# Designing a nanobody against fibrillarin

The target is the rRNA 2'-O-methyltransferase fibrillarin from Thermogymnomonas acidicola.

Target sequence: MPVYGETFRRSGSRLMREWVARRSKLATAILKGFRGLPAGLGEMLYLGASTGTTVSHLSDIYPRSRIFAVEVALEPFSRLLRLAERRSNIYPVLDDASFPERYSFFLEAPDLIYQDISQRNQVQIFMWNADHFDSVREAIFILKATSINSREKPQRVLERAITEFEGSGWKVLNVIDLSPNARNNYLMHLRR

Starting nanobody, numbered sequentially: DVQLVESGGGLVQAGGSLGLSCAASGTIGDIYKEGWYRQAPGKQREMVATSFNGKIKIYADSAKGRFTISRDNAKNTVYLQMNSLKPEDTAVYYCNYVIYEGYYNFDDYWGQGTQVTVSS

Co-folded model of the target and the binder:
């Protein structure tokens, strides 16, 4: 049985069909065997929320959790704000994920980091947030291999990221290729 | 309850080959991750090969091009084919399974280890 929030378990095939129709990276991963959505959460730190498509699905799964959705770009953030106006468990944060000290005061003790950002230093950005929020034991990390290095084979970029996570005390429990929905992107399930 | 039984270790001359196997016994859930690790005397345990759900496979730099991880789902068995062995491959080799048991339960199982010795 997949590990989902309470709402998703009761109506998961309907929600899954909706997510697939919207080309969700998370839906792709779940269909490919991802099991890293805990049954319940207090707080989630979402880095790289963009317009909030995946955030909206997580809001449905975790109706009693607080989702702090960090986005640096103004244009997609305006759409994230509209979503948050309708979803009281979404807390939009217009800021740069590279500087967790600038938004950490909004959160008490996040349980999980979900990261989906395009910066070249995305692994380092994750480490800065993980170091700052030491309550976090679980993470879902979308590795965007081409954004890290467009001249290297994605497999090699992935191998280096795994080495970095494992060397920093994070176990890599699973890696899922998000093709064809998101080529050269991998969902990584991390635990410490 | 899951038990892992490793086999295939032994003594081999440099340049030779060995095939390791690791069979999981009992009723098991979904294998989430499988791998081979090794530990030489006085060193920390290190990853040799990891396979995520039988699809994405990664290898330590020291193993690339020489070692191959594979899985037989029907037998719940993971293999490590080791070719072109070198004396520095001498170590105790351990298999590892991460198994999803449902309800967000991920159990980490290790074999007892099998010795691989590569003579000059």
């Amino acid at each position: 049985m997949p590990v989902y929030g309470e709402t998703f378990r009761r109506s998961g095939s309907r929600l899954m069909r909706e997510w697939v129709a919207r080309r969700s990276k998370l839906a792709t991963a779940i269909l490919k065997g991802f099991r890293g959505l805990p049954a319940g959460l207090g707080e989630m730190l979402y880095l790289g929320a963009s317009t909030g498509t995946t955030v909206s699905h997580l809001s449905d799964i975790y109706p009693r959790s607080r989702i702090f959705a960090v986005e640096v770009a103004l244009e997609p953030f305006s759409r994230l704000l509209r979503l948050a106006e309708r979803r009281s468990n979404i807390y939009p944060v217009l800021d740069d994920a590279s500087f967790p000290e600038r938004y950490s005061f909004f959160l008490e003790a996040p349980d999980l980091i979900y990261q989906d950002i395009s910066q070249r230093n995305q692994v380092q950005i994750f480490m800065w947030n993980a170091d700052h929020f030491d309550s976090v034991r679980e993470a879902i990390f979308i590795l965007k291999a081409t954004s890290i290095n467009s001249r290297e084979k994605p497999q090699r970029v992935l191998e280096r990221a795994i080495t970095e996570f494992e060397g920093s005390g994070w176990k890599v429990l699973n890696v899922i290729d998000l093709s064809p929905n998101a080529r050269n992107n991998y969902l990584m399930h991390l635990r410490r | 309850d899951v038990q892992l039984v490793e086999s295939g270790g032994g003594l081999v001359q440099a340049g030779g080959s060995l095939g390791l196997s690791c069979a999981a016994s009992g009723t098991i859930g979904d294998i989430y991750k499988e791998g081979w690790y090794r530990q030489a005397p006085g060193k920390q345990r290190e990853m040799v090969a990891t396979s995520f759900n039988g699809k994405i496979k990664i290898y330590a730099d020291s193993a690339k091009g020489r070692f191959t991880i594979s899985r037989d789902n029907a037998k719940n068995t993971v293999y490590l084919q080791m070719n072109s062995l070198k004396p520095e491959d001498t170590a105790v080799y351990y298999c590892n399974y991460v198994i999803y048991e449902g309800y967000y339960n991920f159990d980490d199982y290790w074999g007892q280890g099998t010795q691989v010795t590569v003579s000059s």

All structures and binding effects here are model predictions, so experiments might show something different.

## Variant 1

Is the binder predicted to attach better after D30N in CDR1?

No, it is predicted to attach far less well. Binder D30 only grazes target R35, and N30 has no lasting contact. Removing a negative charge near that arginine may cost some attraction, though so faint a contact hardly explains the size of the drop. The starting design remains the incumbent.

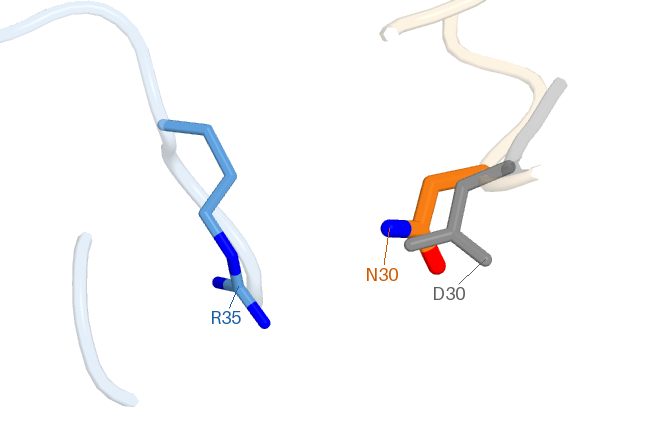
D30N beside target R35, with the old side chain gray, the new one orange and the target's residues blue. Only one of the repeated predictions is pictured each time, with dashes for its possible hydrogen bonds; the description keeps to bonds found in a majority of the models.

## Variant 2

Does predicted binding go down after K33R in CDR1?

No, it goes up instead. Both side chains hydrogen-bond to the backbone of target V172 and lie against L173. Arginine adds a salt bridge to target E166, which apparently outweighs its closeness to the positive K171. Binder F106 also gains contact with target L173 and R191. K33R is carried forward in the new incumbent.

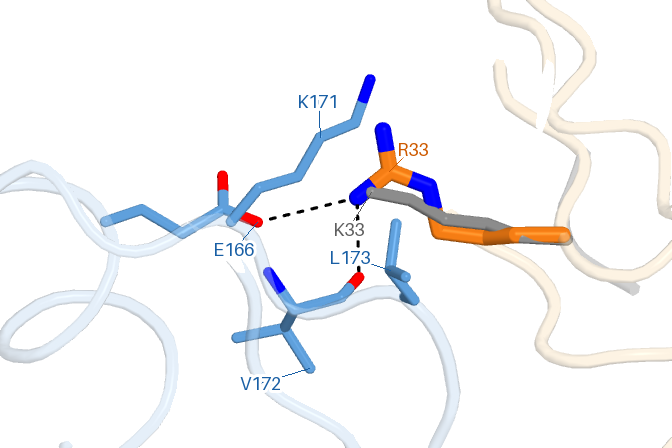
K33R with target E166, K171, V172 and L173.

## Variant 3

Do I58V in CDR2 and Y100D in CDR3 together help, hurt or make no difference?

They hurt predicted binding badly. The valine keeps isoleucine's contacts with target E159 and I162 and adds L158. The aspartate replaces tyrosine's packing against target R35 with a salt bridge, while binder Y32 loses target L173 and H189. This pair alone cannot show which substitution is responsible, and neither is kept.

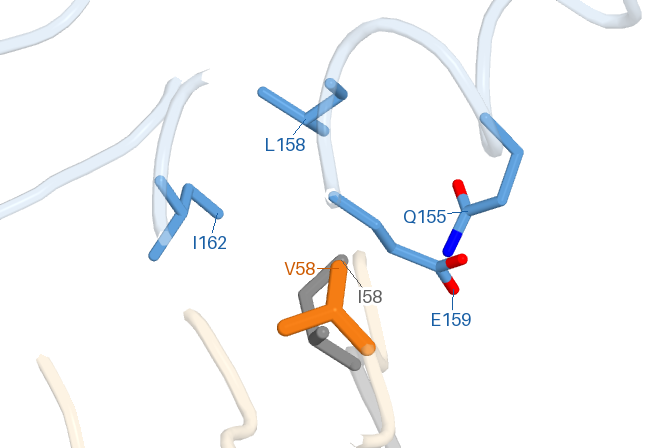
I58V with target Q155, L158, E159 and I162.

## Variant 4

How does D30R with I58V rate as a modification to binding?

Very harmful, the prediction says. The valine again meets target L158, E159 and I162. In the incumbent, binder D30 forms a salt bridge with target R35, and R30 puts a like charge there instead. Repulsion is a plausible cause, though the pair does not isolate it. The incumbent stays.

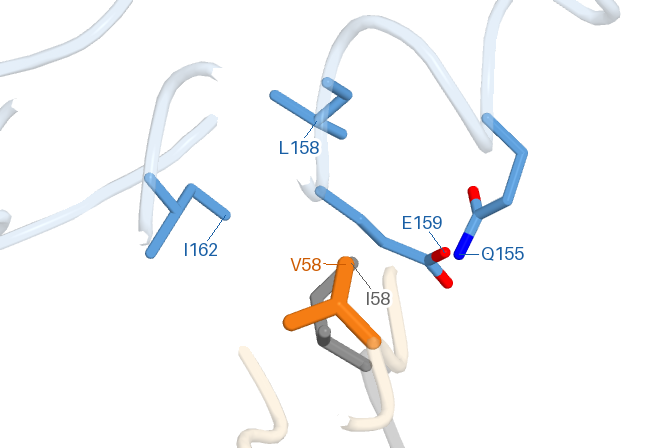
I58V beside target Q155, L158, E159 and I162.

## Variant 5

Does D30R alone damage binding to the target?

It does; modelled binding suffers greatly. The salt bridge to target R35 again gives way to two neighboring positive charges, with no other contact changing. D30R is thus enough to harm this incumbent, probably because the new arginine sits close to the target's. It is discarded.

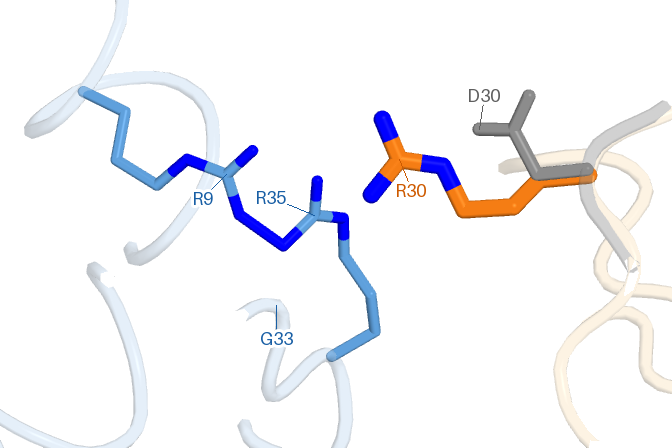
D30R with target R9, G33 and R35.

## Variant 6

Does the binder attach better with D30R and Y100D together?

No, it is expected to attach less well. Binder position 30 loses its salt bridge to target R35 and finds no stable partner, while D100 only brushes the arginine that Y100 rested against. Binder Y32 also loses contacts with target R35, L173 and H189. The drop is smaller than with D30R alone, perhaps because the two arginines are no longer close. Neither substitution is kept.

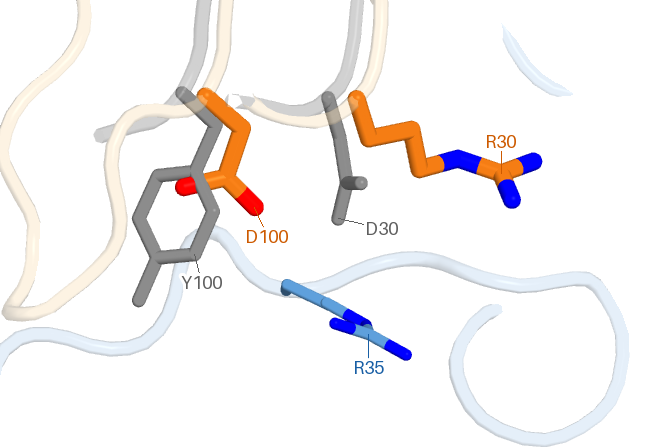
Y100D and D30R around target R35.

## Variant 7

Does binding fall after Y100D by itself?

Yes, predicted binding falls steeply. Tyrosine's packing against target R35 becomes a salt bridge, which looks attractive in isolation. However, binder Y32 loses its hydrogen bond and packing with target H189, and binder R33 loses target L173. The cost may lie in unsettling these neighbors. The incumbent still carries only K33R.

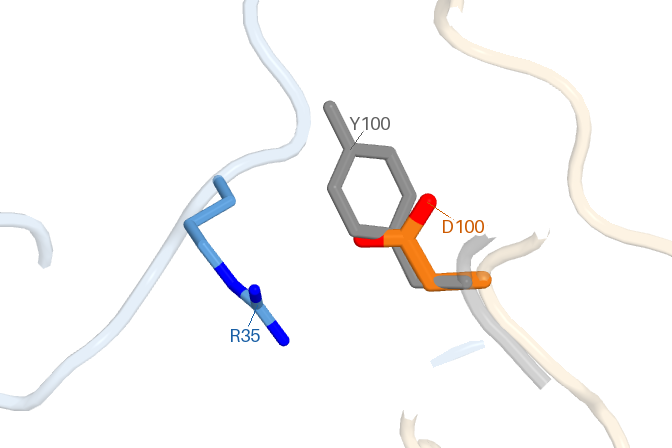
Y100D beside target R35.

## Variant 8

Is Y32S in CDR1 with F106E in CDR3 helpful, harmful or neutral?

Severely harmful to computed binding. Binder Y32 lies against target R35, L173, N174 and H189, with hydrogen bonds to H189 and the R35 backbone. Serine touches only target N174 and bonds to the L173 backbone. Binder F106 covers target R35, L173, H189 and R191, of which glutamate retains just L173. Replacing two rings with polar groups probably leaves this patch poorly covered, though their shares of the loss are unknown. Both are dropped.

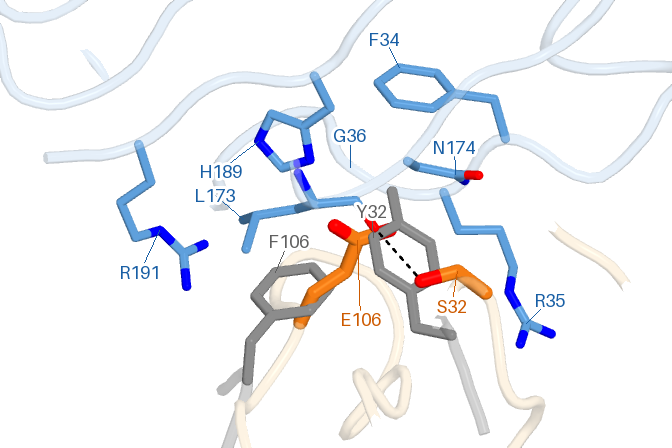
Y32S and F106E with target R35, L173, N174, H189 and R191.

## Variant 9

How does Y32I with I58V rate as a change to the binder?

Beneficial, according to the prediction. Isoleucine gives up tyrosine's hydrogen bonds and touches only target N174, while valine adds target L158 to the contacts with E159 and I162. Elsewhere, binder D30 settles against target R35, and binder framework residue Y37 packs and hydrogen-bonds with target E166. Smaller hydrophobic side chains may let the whole face seat better, but neither substitution can take the credit alone. Both join K33R in the new incumbent.

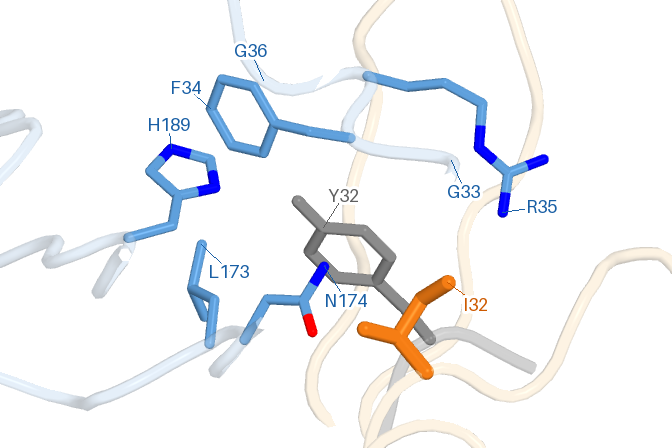
Y32I with target R35, L173, N174 and H189.

## Variant 10

Does D30R damage binding in this incumbent?

It doesn't; predicted binding is about stable. Binder D30's packing and salt bridge with target R35 disappear, but R30 now lies against target G33 and hydrogen-bonds to its backbone. This alternative partner may spare it the repulsion suspected in variant 5. With no clear gain, D30 stays.

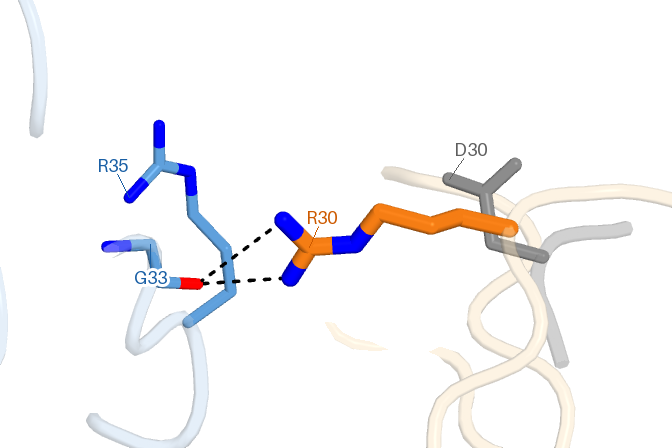
D30R with target G33 and R35.

## Variant 11

Does the binder attach better after F52W in CDR2?

No, it is predicted to attach less well. Binder F52 rests on target I162 and the strand from V172 to V175. Tryptophan adds a hydrogen bond to the target V172 backbone but loses L173. Binder Y37 also loses target E166, and binder N53 loses its bond to the target V175 backbone. The larger ring seems to disturb a close fit, and F52 is retained.

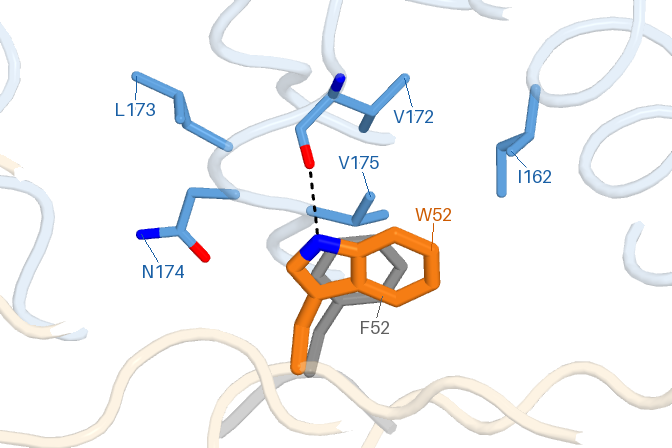
F52W with target I162, V172, L173, N174 and V175.

## Variant 12

Does binding go down when Y100D is made in the current incumbent?

No, it stays roughly level in the model. Packing against target R35 again becomes a salt bridge, while binder D30 and F106 lose packing with target R35 and L173, respectively. Unlike in variant 7, there is no binder Y32 whose bond to target H189 could break, which may explain the tolerance. The incumbent keeps Y100.

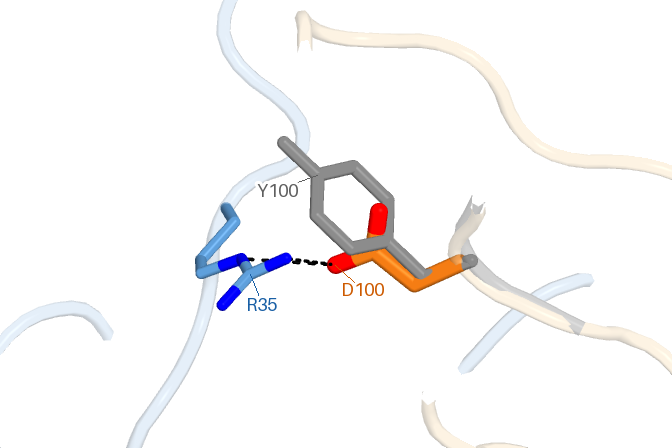
Y100D next to target R35.

## Variant 13

Does Y100D with D107N, both in CDR3, help, hurt or change little?

It changes little in predicted binding. Binder D100 only skims target R35, where tyrosine packed, and binder position 107 has no persistent contact in either form. The same two neighboring contacts are lost as in variant 12. Close contact from binder position 100 appears dispensable here, and the incumbent stands.

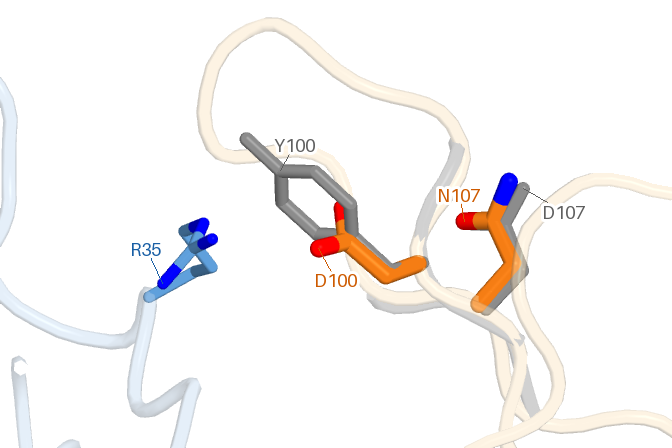
Y100D and D107N, with target R35.

## Variant 14

How does Y103D in CDR3 rate as a modification to binding?

Neutral, by the prediction. Neither tyrosine nor aspartate holds a contact with the target, which probably explains why so large a chemical change matters so little. It is not carried forward.

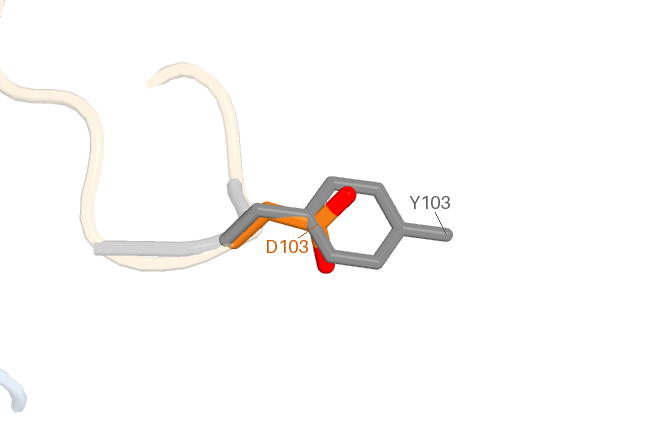
Y103D, with no target residue near enough to be drawn.

## Variant 15

Does V58S in CDR2 damage binding to the target?

It does; predicted binding suffers heavily. Valine sits against target L158, E159 and I162, whereas serine barely reaches the last two. The backbones of binder K57 and Y59 also lose hydrogen bonds to target Q155 and E159. This helix face seems to need a nonpolar partner, which valine and isoleucine supply and small, polar serine does not. V58 stays.

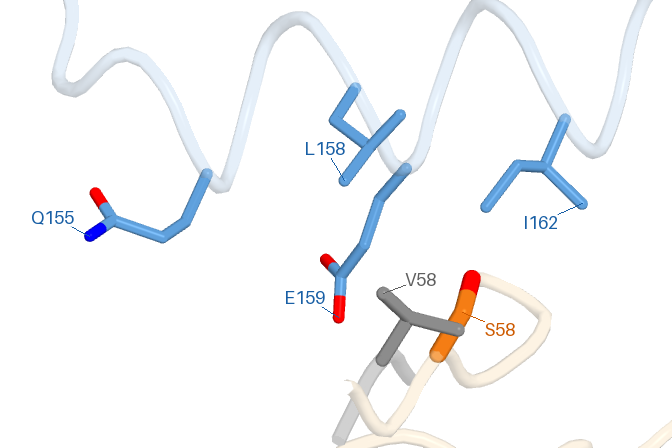
V58S with target Q155, L158, E159 and I162.

## Variant 16

Does the binder attach better after F106I in CDR3?

No, it is expected to attach about as before. Binder F106 touches target R35, G36, L173 and H189, and its backbone bonds to R191; isoleucine keeps only L173. Binder Y100 gains hydrogen bonds to target N174 and the R35 backbone, and binder Y103 meets target R9, which may offset the losses. The incumbent is unchanged.

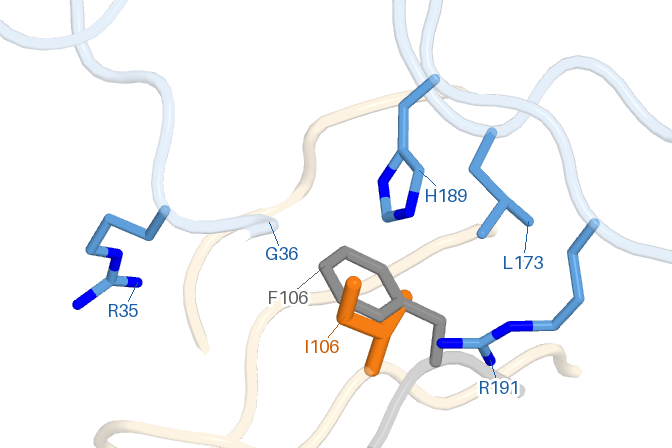
F106I with target R35, G36, L173, H189 and R191.

## What the predictions favor

The best design carries Y32I, K33R and I58V. It is predicted to bind far better than the start, with a confidently modelled interface.

Final sequence: DVQLVESGGGLVQAGGSLGLSCAASGTIGDIIREGWYRQAPGKQREMVATSFNGKIKVYADSAKGRFTISRDNAKNTVYLQMNSLKPEDTAVYYCNYVIYEGYYNFDDYWGQGTQVTVSS

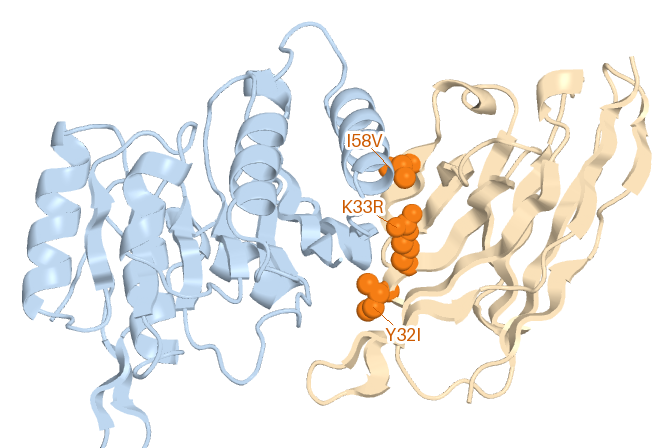
The whole final complex, with the target pale blue, the binder pale orange and the side chains changed by Y32I, K33R and I58V as orange spheres.

The predictions favor well-fitted hydrophobic side chains against the target's helix and strand. Binder position 58 suits valine against target L158 and I162, and position 52 prefers phenylalanine to tryptophan. Isoleucine at binder position 32 is favored together with V58. At binder position 33, arginine outdoes lysine and reaches target E166. Salt bridges from binder D61, K64 and D108 to target R156, E159 and K171 also line the interface, though no variant tests them.

Around target R35, preferences depend on context. Binder D30 and Y100 are the safer choices, since D30R and Y100D are costly before Y32I and I58V arrive and merely neutral afterward. Binder position 106 accepts phenylalanine or isoleucine, and positions 103 and 107 tolerate the changes tried. The predictions argue against a small polar residue at binder position 58, extra bulk at 52, and polar replacements for both rings at 32 and 106.